# Reading an antibody interface on an AraC-type domain, one replacement at a time

The target is an HTH araC/xylS-type domain-containing protein from Bacilli, part of a family of DNA-binding transcription regulators. The binder is an antibody Fv, a paired VH and VL. It covers a largely helical surface with three characters. Leu27, Leu30, Leu53 and Val57 offer greasy ground, Phe39 adds an exposed ring beside His40, His42 and Arg43, and a polar stretch runs from Thr46 to Thr52, with acidic Asp50 and Glu51 within it.

Both the structures and the binding outcomes here are computed from modeled complexes of target and binder; nothing has been measured.

Target sequence: MNENDTKRLVNKTEDYIEQHLADPITLAELAANVHLSPFHFHRIFTQYSDETLKAFVTRFKLERAAIYFGISNGQVTD

Starting design, VH and VL: VH: QVQLQQSGAELVRPGTSVKVSCKASGYTFTDYTMQWIKQRPGQGLEWIGVIFLEFDAADYNANFKGKATLTADKSSSIVYMQLSSLTSDDSAVYFCARGSLLDPTYLAYWGQGTTLTVSS VL: DVVMTQTPLSLPVSLGDQASISCSSSQSLVSSKGDNLLHWYLQKPGQSPKLLIYKASNRASGVPDRFSGSGSGTYFTLKISRVEAEDLGVYFCSQGAFDQDTFGGGTKLEIK

The predicted pose of the binder on its target:
Amino acid sequence: MNENDTKRLVNKTEDYIEQHLADPITLAELAANVHLSPFHFHRIFTQYSDETLKAFVTRFKLERAAIYFGISNGQVTD
Amino acid sequence: QVQLQQSGAELVRPGTSVKVSCKASGYTFTDYTMQWIKQRPGQGLEWIGVIFLEFDAADYNANFKGKATLTADKSSSIVYMQLSSLTSDDSAVYFCARGSLLDPTYLAYWGQGTTLTVSS
Amino acid sequence: DVVMTQTPLSLPVSLGDQASISCSSSQSLVSSKGDNLLHWYLQKPGQSPKLLIYKASNRASGVPDRFSGSGSGTYFTLKISRVEAEDLGVYFCSQGAFDQDTFGGGTKLEIK
Repeated sequence: MNENDTKRLVNKTEDYIEQHLADPITLAELAANVHLSPFHFHRIFTQYSDETLKAFVTRFKLERAAIYFGISNGQVTD
Repeated sequence: QVQLQQSGAELVRPGTSVKVSCKASGYTFTDYTMQWIKQRPGQGLEWIGVIFLEFDAADYNANFKGKATLTADKSSSIVYMQLSSLTSDDSAVYFCARGSLLDPTYLAYWGQGTTLTVSS
Repeated sequence: DVVMTQTPLSLPVSLGDQASISCSSSQSLVSSKGDNLLHWYLQKPGQSPKLLIYKASNRASGVPDRFSGSGSGTYFTLKISRVEAEDLGVYFCSQGAFDQDTFGGGTKLEIK
């Protein structure tokens, strides 16, 4: 998988996580979102990131929740 | 010290099913994957599939879909592989091997193997 | 459908010889990080496989420096500078770059 395809996969994964911040997220869901098997998705992800998929998802959710909490006093619709 | 202890040898009849176990110790069970590899006598290695223990997800080689099923008991740190509709082609040594979540492309720790003989 | 081809299938040697085993793949094994996702295992008689070399050239823990790996893309080589009795067995290459692992057919290193 080349860098452009990996970046595209990661962008779709981030979008999916952002749409599901309040929900548990499974590996199967992330893989299905990009039309890959769980193993293939996971291997591609590890070529992008130096942290585990779980750590990445957790950190991304917390960072986005902090943004929404910081904005919640001003009402944000997304 | 990482240890993968597999269940003992099995002698079974064609058309039956068998369940092979792999008990893990010396590490946090859910922080890794478990993979299974088949080796027929005098032949090479064939990847069967993987189970992701943290995510409860499994993936299989197309040749083993419908043949192999991977499950786990997290409380006992055991992974199971069930092989169904057994034939003589299923006679082999089966290995479990631990995979990394950070570097999932090679297998540094292997079980001792379980010999399965499907007798006619 | 990644095909891994090892040569030779059998490699008879005398102790102290140099040995060279080749592995080729039908597709490039270079990852987006630039790693070559090609690995080498040794299986001694009656034992499970043991990781020798990961990512083409990195020796696994406890592997003697007489083992070296090289190559990139689609062609890879494992070399043993001075074969010892404990090195005898079957060597397998493997790829971990795609949706499943595939292994080479093996090379039996044996005494002449």

Residues are numbered sequentially along each chain, not by an antibody scheme. In the starting model, VH Phe52 and Phe55 cover the greasy ground, VH Asp59 hydrogen-bonds near Phe39, and VL Asp101 forms a salt bridge with target Arg43.

1. What happens when VH V50K/F55L and VL D99F go in together? In the starting design, VH Val50 rests on target Phe39, VH Phe55 covers Leu27, Leu53 and Lys54, and VL Asp99 touches His40. The variant is computed to be strongly unfavorable, and the starting design remains the best design so far. The model settles on no reliable pose, so there are no new contacts to read. One likely contributor is the lysine, which brings a charge to a spot where a nonpolar side chain met an aromatic ring.

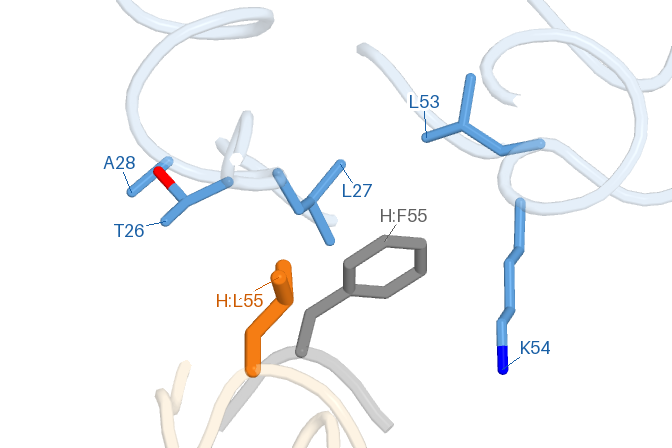
VH F55L, with the variant laid onto the earlier design's pose: old side chain gray, new one orange, and target Thr26, Leu27, Ala28, Leu53 and Lys54 blue. These views use one predicted model apiece and draw its polar contacts as dashes; some don't hold up in repeat predictions, and the text doesn't count them.

2. Can VH D59I/P104F serve the region around Phe39 and Arg43? VH Asp59 hydrogen-bonds to target Ser37 and to the backbone of Phe39, while also touching Pro38 and Phe39. VH Pro104 lies against His42, Arg43 and Thr46, and its backbone hydrogen-bonds to Arg43. This pair, too, is computed to be strongly unfavorable, so the starting design stays in place. Again the predicted pose is unreliable. Isoleucine's side chain cannot hydrogen-bond as aspartate's does, which may be part of the cost.

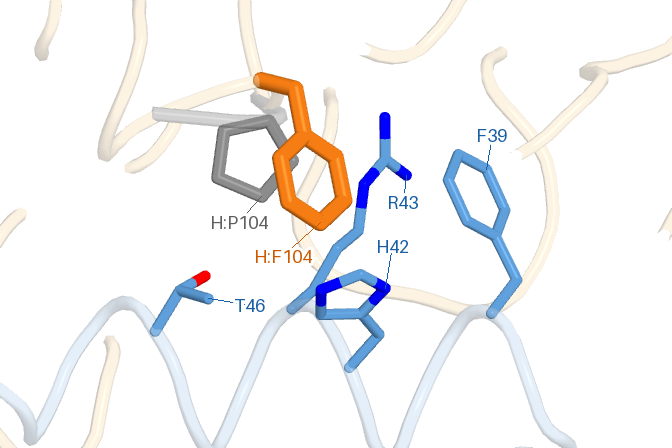
VH P104F beside target Phe39, His42, Arg43 and Thr46.

3. How much do three VL replacements, D35S/F98L/D99S, change? VL Asp35 only grazes target Gln47, VL Phe98 makes a backbone hydrogen bond to Arg43, and VL Asp99 touches His40. The variant is computed to be unfavorable, and the starting design is kept. Yet Leu98 retains the backbone hydrogen bond and Ser99 still meets His40; only the marginal contact at position 35 disappears. Elsewhere, VL Ser32 gains Thr6 and VL Lys33 gains Tyr48. These contacts do not explain the drop.

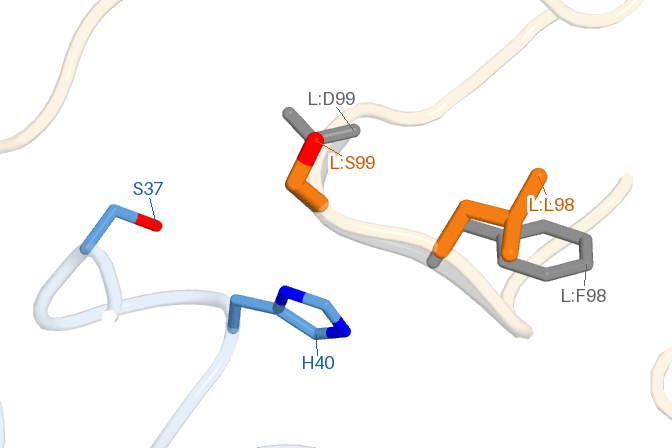
VL D99S and F98L near target Ser37 and His40.

4. What if VH V50F/T105E is joined by VL D99H? VH Val50 sits on target Phe39, VH Thr105 makes only marginal contact with Arg43, and VL Asp99 touches His40. The combination is computed to be strongly unfavorable and is not carried forward. No dependable pose emerges, so blame cannot be assigned among the three. Phenylalanine is much larger than valine, and crowding at position 50 is one possibility.

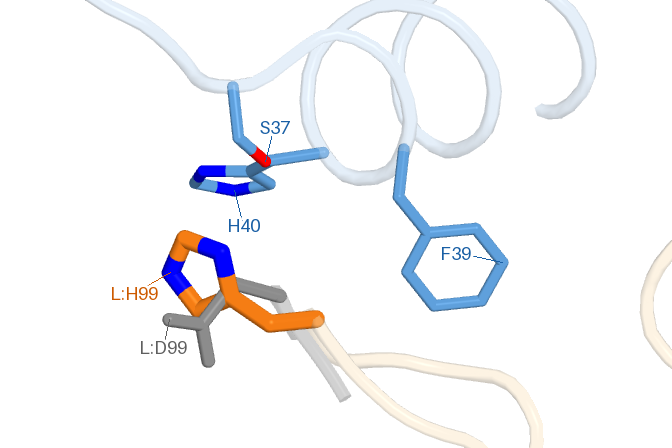
VL D99H near target Ser37, Phe39 and His40.

5. Does the VH loop accept A57S/S100R/L102F? VH Ala57 and Ser100 lie at the margins, near target Leu27 and His42 respectively, while VH Leu102 covers Glu51 and Thr52. Computed to be unfavorable, though less severely than the previous variant, this one also leaves the starting design as the best so far. Its interface is not confidently modeled. Arginine and phenylalanine are both bulkier than the residues they replace, so poor fit is a plausible but untested reason.

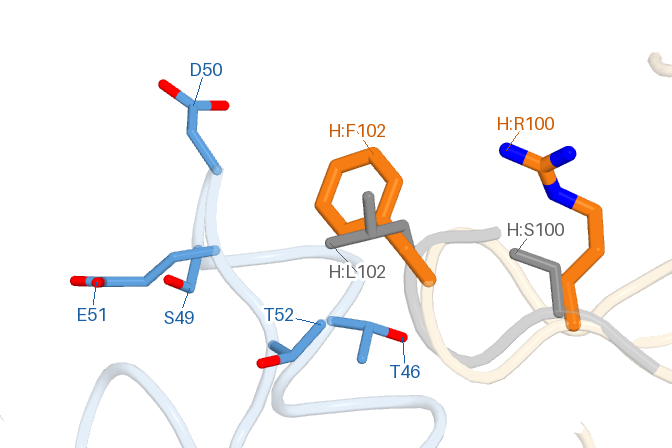
VH L102F and S100R near target Thr46, Ser49, Asp50, Glu51 and Thr52.

6. What does VH F55W/G99A/P104T do? VH Phe55 covers target Leu27, Leu53 and Lys54, and VH Gly99 has no steady contact. VH Pro104 touches His42, Arg43 and Thr46, with a backbone hydrogen bond to Arg43. The trio is computed to be strongly favorable and becomes the best design so far. Trp55 keeps the old contacts and adds Thr26. Thr104 keeps the backbone hydrogen bond and adds one from its side chain to Arg43, while Ala99 still touches nothing steadily. Two hydrogen bonds vanish elsewhere, from VH Leu101 to His42 and from VL Lys33 to the backbone of Thr46. A larger aromatic surface and a new polar contact may both help, but this variant cannot separate them.

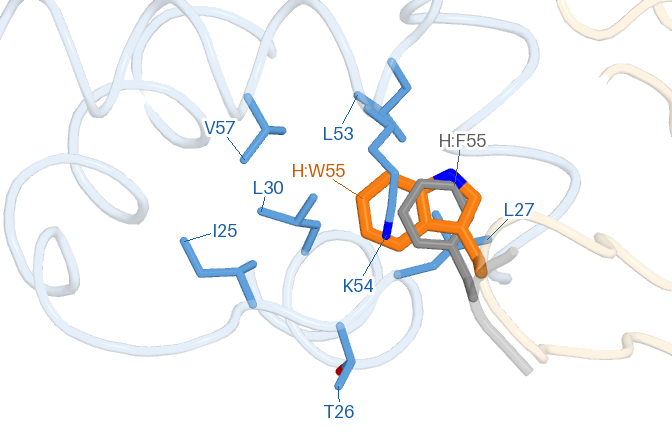
VH F55W among target Ile25, Thr26, Leu27, Leu30, Leu53, Lys54 and Val57.

7. Would a large aromatic residue at VL position 31 change much? The only replacement is S31Y, and in the best design so far VL Ser31 rests against target Gln47. The result is computed to be neutral, so the serine stays. Tyr31 still meets Gln47. VH Leu101 gains Thr52, while VL Lys33 loses its contact with Gln47. The extra ring apparently finds little new to hold.

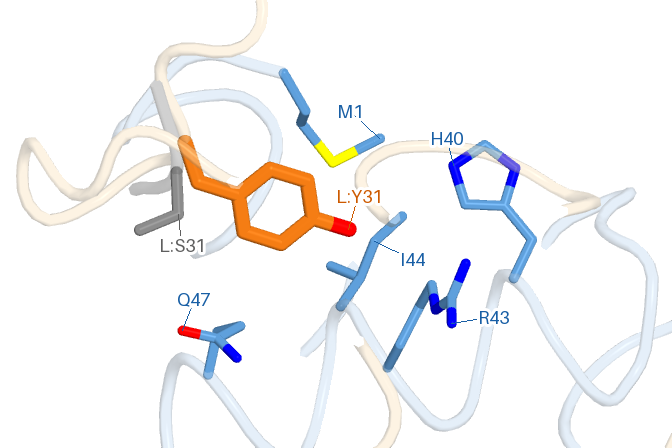
VL S31Y near target Met1, His40, Arg43, Ile44 and Gln47.

8. Can VH D59A be combined with VL S32R/G96P? VH Asp59 hydrogen-bonds to target Ser37 and the backbone of Phe39. VL Ser32 touches Thr6 and makes a backbone hydrogen bond to Gln47, and VL Gly96 makes one to Arg43. Together the replacements are computed to be strongly unfavorable; the best design so far is unchanged. Arg32 reaches Met1 and Ile44 and forms backbone-to-backbone hydrogen bonds with Met1 and Asn2, and Pro96 keeps its bond to Arg43. Ala59, however, has no steady contact, and VL Lys33 loses its salt bridge with Asp50. Alanine's inability to replace aspartate's hydrogen bonds is a likely part of the loss.

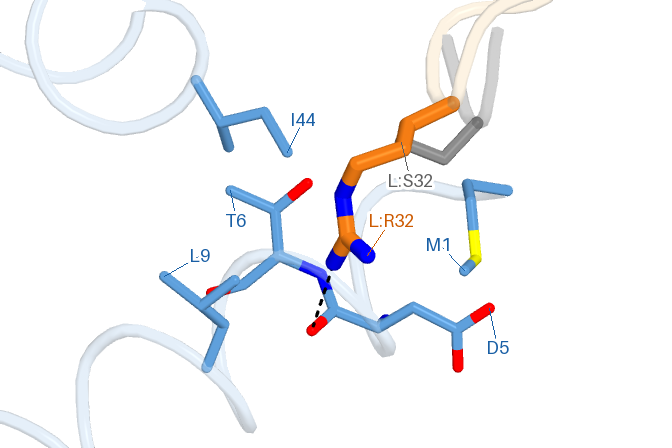
VL S32R, with the old binder laid onto the new pose, near target Met1, Asp5, Thr6, Leu9 and Ile44.

9. How do VH V50R/F52L sit against Phe39? VH Val50 touches that target ring, and VH Phe52 covers Leu27, Phe39 and His42. The pair is computed to be strongly unfavorable and is left behind. Arg50 still reaches Phe39 but lies close to the like-charged target Arg43. Leu52 keeps Phe39 and His42 but loses Leu27. Charge repulsion probably contributes, though the smaller side chain at position 52 may matter as well.

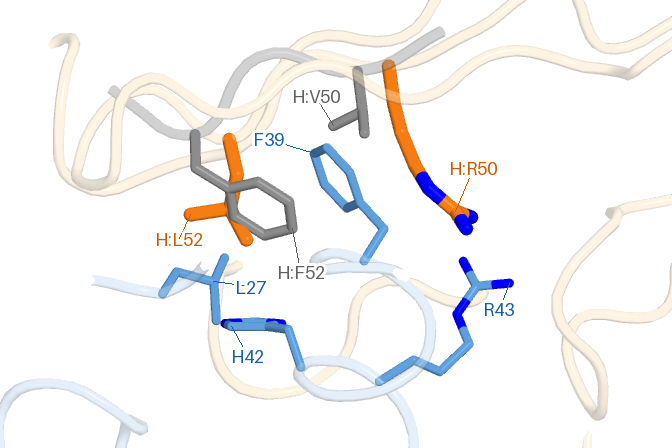
VH F52L and V50R near target Leu27, Phe39, His42 and Arg43.

10. What follows from VL S31N/A97M? VL Ser31 touches target Gln47, and VL Ala97 only skims His40 and Arg43. The variant is computed to be favorable and becomes the best design so far. Asn31 still meets Gln47, and Met97 remains peripheral. Nearby, VL Lys33 trades its salt bridge with Asp50 for a hydrogen bond to the backbone of Gln47, VL Ser32 gains Asn2, and VH Leu101 gains Thr52. The contacts give no clear reason for the gain, nor do they show which replacement matters more.

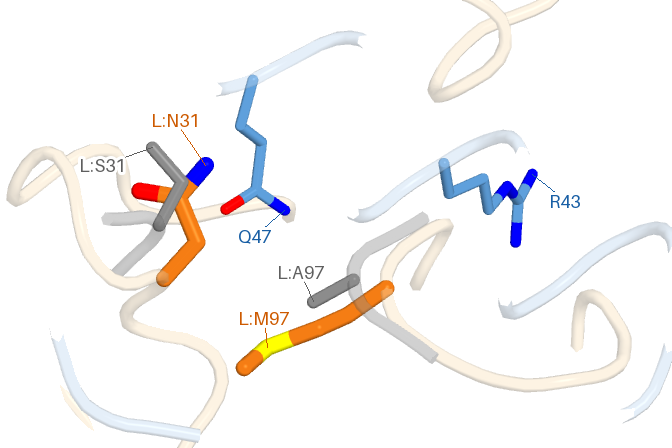
VL S31N and A97M near target Arg43 and Gln47.

11. Does position 55 on VH need tryptophan, or will any large aromatic do? W55F tests it alone. Trp55 now covers target Thr26, Leu27, Leu53, Lys54 and Val57. Going back to phenylalanine is computed to be unfavorable, so the tryptophan stays. Phe55 keeps Leu27, Leu53 and Lys54 but loses Thr26 and Val57. Three hydrogen bonds appear elsewhere, without making up the difference. The smaller aromatic surface is the likeliest reason.

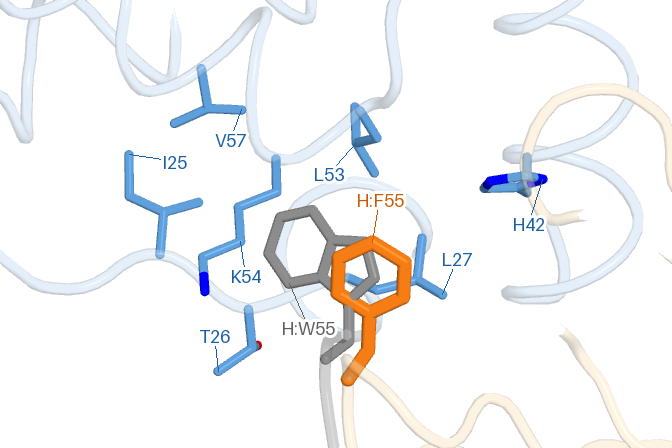
VH W55F near target Ile25, Thr26, Leu27, His42, Leu53, Lys54 and Val57.

12. Is one small polar residue as good as another at VL position 32? In S32N, the outgoing serine touches target Asn2 and hydrogen-bonds to Thr6 and Gln47. The replacement is computed to be neutral, and the best design so far keeps its serine. Asn32 holds the hydrogen bond to Thr6 but not the other contacts. Both side chains are polar and modest in size, which may be why the exchange matters little.

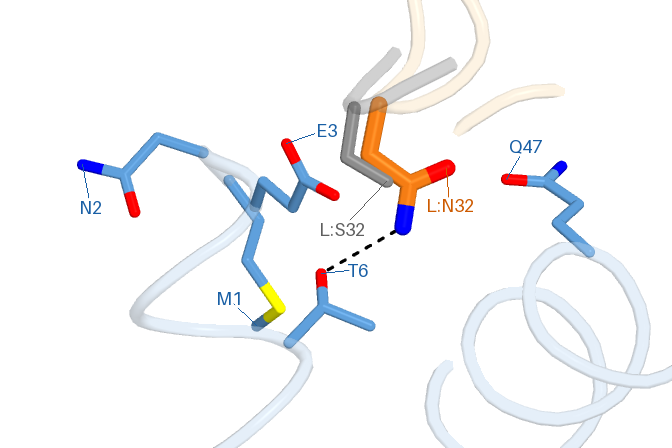
VL S32N near target Met1, Asn2, Glu3, Thr6 and Gln47.

13. Can the greasy patch be met by VH F52K/W55F/L101V? VH Phe52 covers target Leu27, Phe39 and His42, VH Trp55 spans Thr26 to Val57, and VH Leu101 touches Thr52. This variant is computed to be strongly unfavorable and is dropped. With no trustworthy pose, the new contacts are unknown. Exchanging an aromatic ring for a charged lysine on a nonpolar surface is a probable contributor.

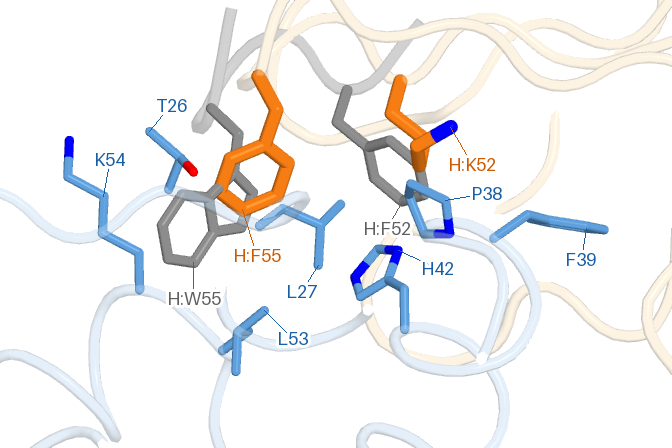
VH W55F and F52K near target Thr26, Leu27, Pro38, Phe39, His42, Leu53 and Lys54.

14. What do VH T104N/T105Y and VL D99N add up to? VH Thr104 hydrogen-bonds to target Arg43 through both backbone and side chain, VH Thr105 barely meets Arg43, and VL Asp99 touches His40. The sum is computed to be neutral, so the best design so far stands. Asn104 keeps the backbone bond, loses the side-chain one, and gains Phe39 and a hydrogen bond to His42. Tyr105 contacts and hydrogen-bonds to Gln47, while Asn99 makes only faint contacts. Gains and losses seem to offset each other.

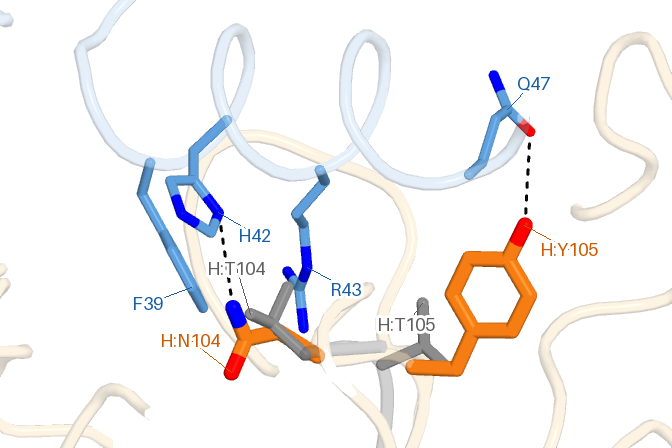
VH T104N and T105Y near target Phe39, His42, Arg43 and Gln47.

15. What does a positive charge do at VH position 101? L101K is the only replacement, and VH Leu101 touches target Thr52. The variant is computed to be favorable and becomes the best design so far. Lys101 still touches Thr52. Around it, VH Glu54 also reaches Thr52 and VH Leu102 gains a backbone hydrogen bond to Thr46, while VL Asn31 and Ser32 lose contacts with Gln47. Acidic Asp50 and Glu51 are close by in sequence, so charge attraction may help, although no salt bridge is modeled.

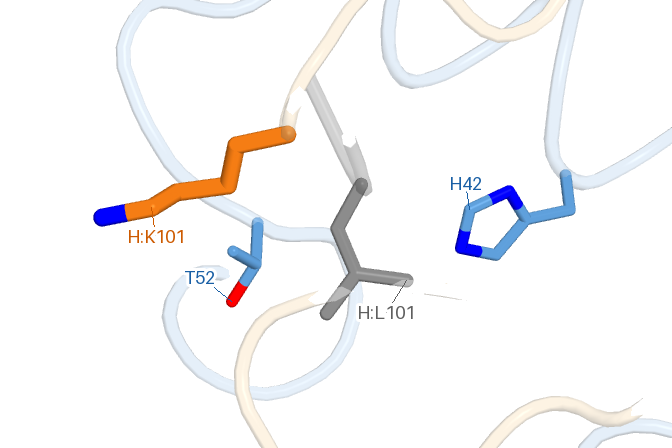
VH L101K near target His42 and Thr52.

16. How much rests on VL Asp101? In VH Q35L with VL D101N, VH Gln35 only brushes target Phe39 and Arg43, whereas VL Asp101 forms a salt bridge with Arg43. The pair is computed to be strongly unfavorable, and the lysine-bearing design remains the best. Asn101 has no steady target contact, and Leu35 barely meets Phe39. Losing the negative charge opposite Arg43 is the likely main cost, though Q35L is not tested separately.

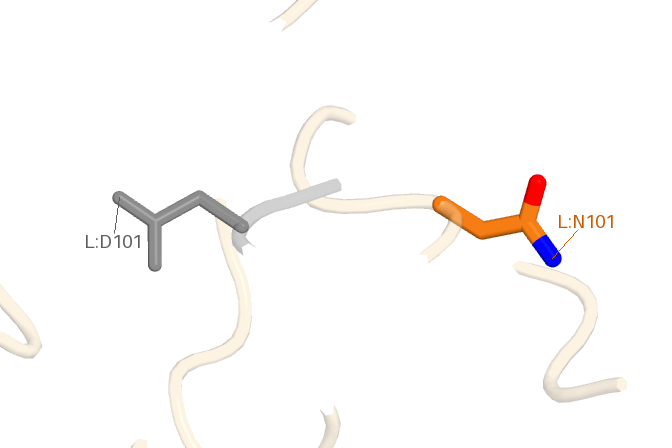
VL D101N, with the old binder laid onto the new pose; no target residue is close enough to be drawn.

The overall best is therefore the design from the fifteenth trial, which carries VH F55W/G99A/L101K/P104T and VL S31N/A97M. Against the start, it is computed to be strongly favorable.

Final design, VH and VL: VH: QVQLQQSGAELVRPGTSVKVSCKASGYTFTDYTMQWIKQRPGQGLEWIGVIFLEWDAADYNANFKGKATLTADKSSSIVYMQLSSLTSDDSAVYFCARASKLDTTYLAYWGQGTTLTVSS VL: DVVMTQTPLSLPVSLGDQASISCSSSQSLVNSKGDNLLHWYLQKPGQSPKLLIYKASNRASGVPDRFSGSGSGTYFTLKISRVEAEDLGVYFCSQGMFDQDTFGGGTKLEIK

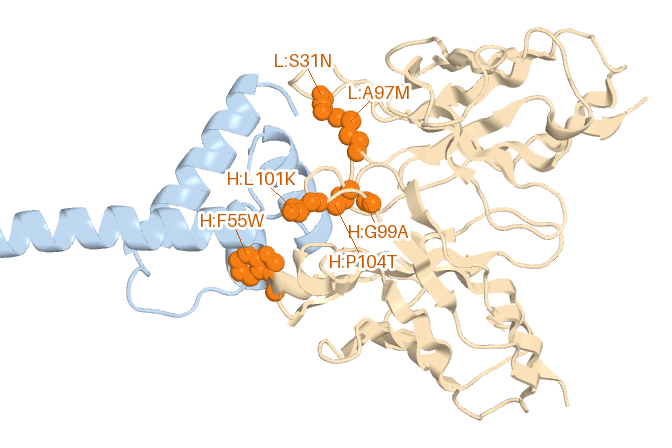
The whole final complex, target pale blue and binder pale orange, with the side chains that differ from the start as orange spheres.

What does this target want from a binder? Above all, the predictions favor a broad aromatic side chain at VH 55, over Leu27, Leu53 and Val57. Tryptophan beats phenylalanine there in a direct comparison. At VH 52, phenylalanine suits the ground between Leu27 and Phe39; leucine and lysine appear only in losing combinations. VH 50 seems to want a modest nonpolar residue such as valine, since lysine, arginine and phenylalanine all appear in variants that fare much worse.

Around Phe39 and Arg43, polarity and charge count. Aspartate at VH 59 supplies hydrogen bonds that isoleucine and alanine cannot, and aspartate at VL 101 pairs with Arg43. Both look worth keeping, although their replacements were never tested alone. At VH 104, threonine or asparagine appears workable, while phenylalanine occurs only in a failing pair. Lysine at VH 101, near the acidic stretch, is favored on its own evidence.

The VL rim is more forgiving: position 31 accepts serine or tyrosine about equally, and asparagine sits there in the final design, while position 32 accepts serine or asparagine. The things to avoid are positive charge close to Arg43, charged side chains on the greasy patch, and the loss of the acidic residues that serve Phe39 and Arg43.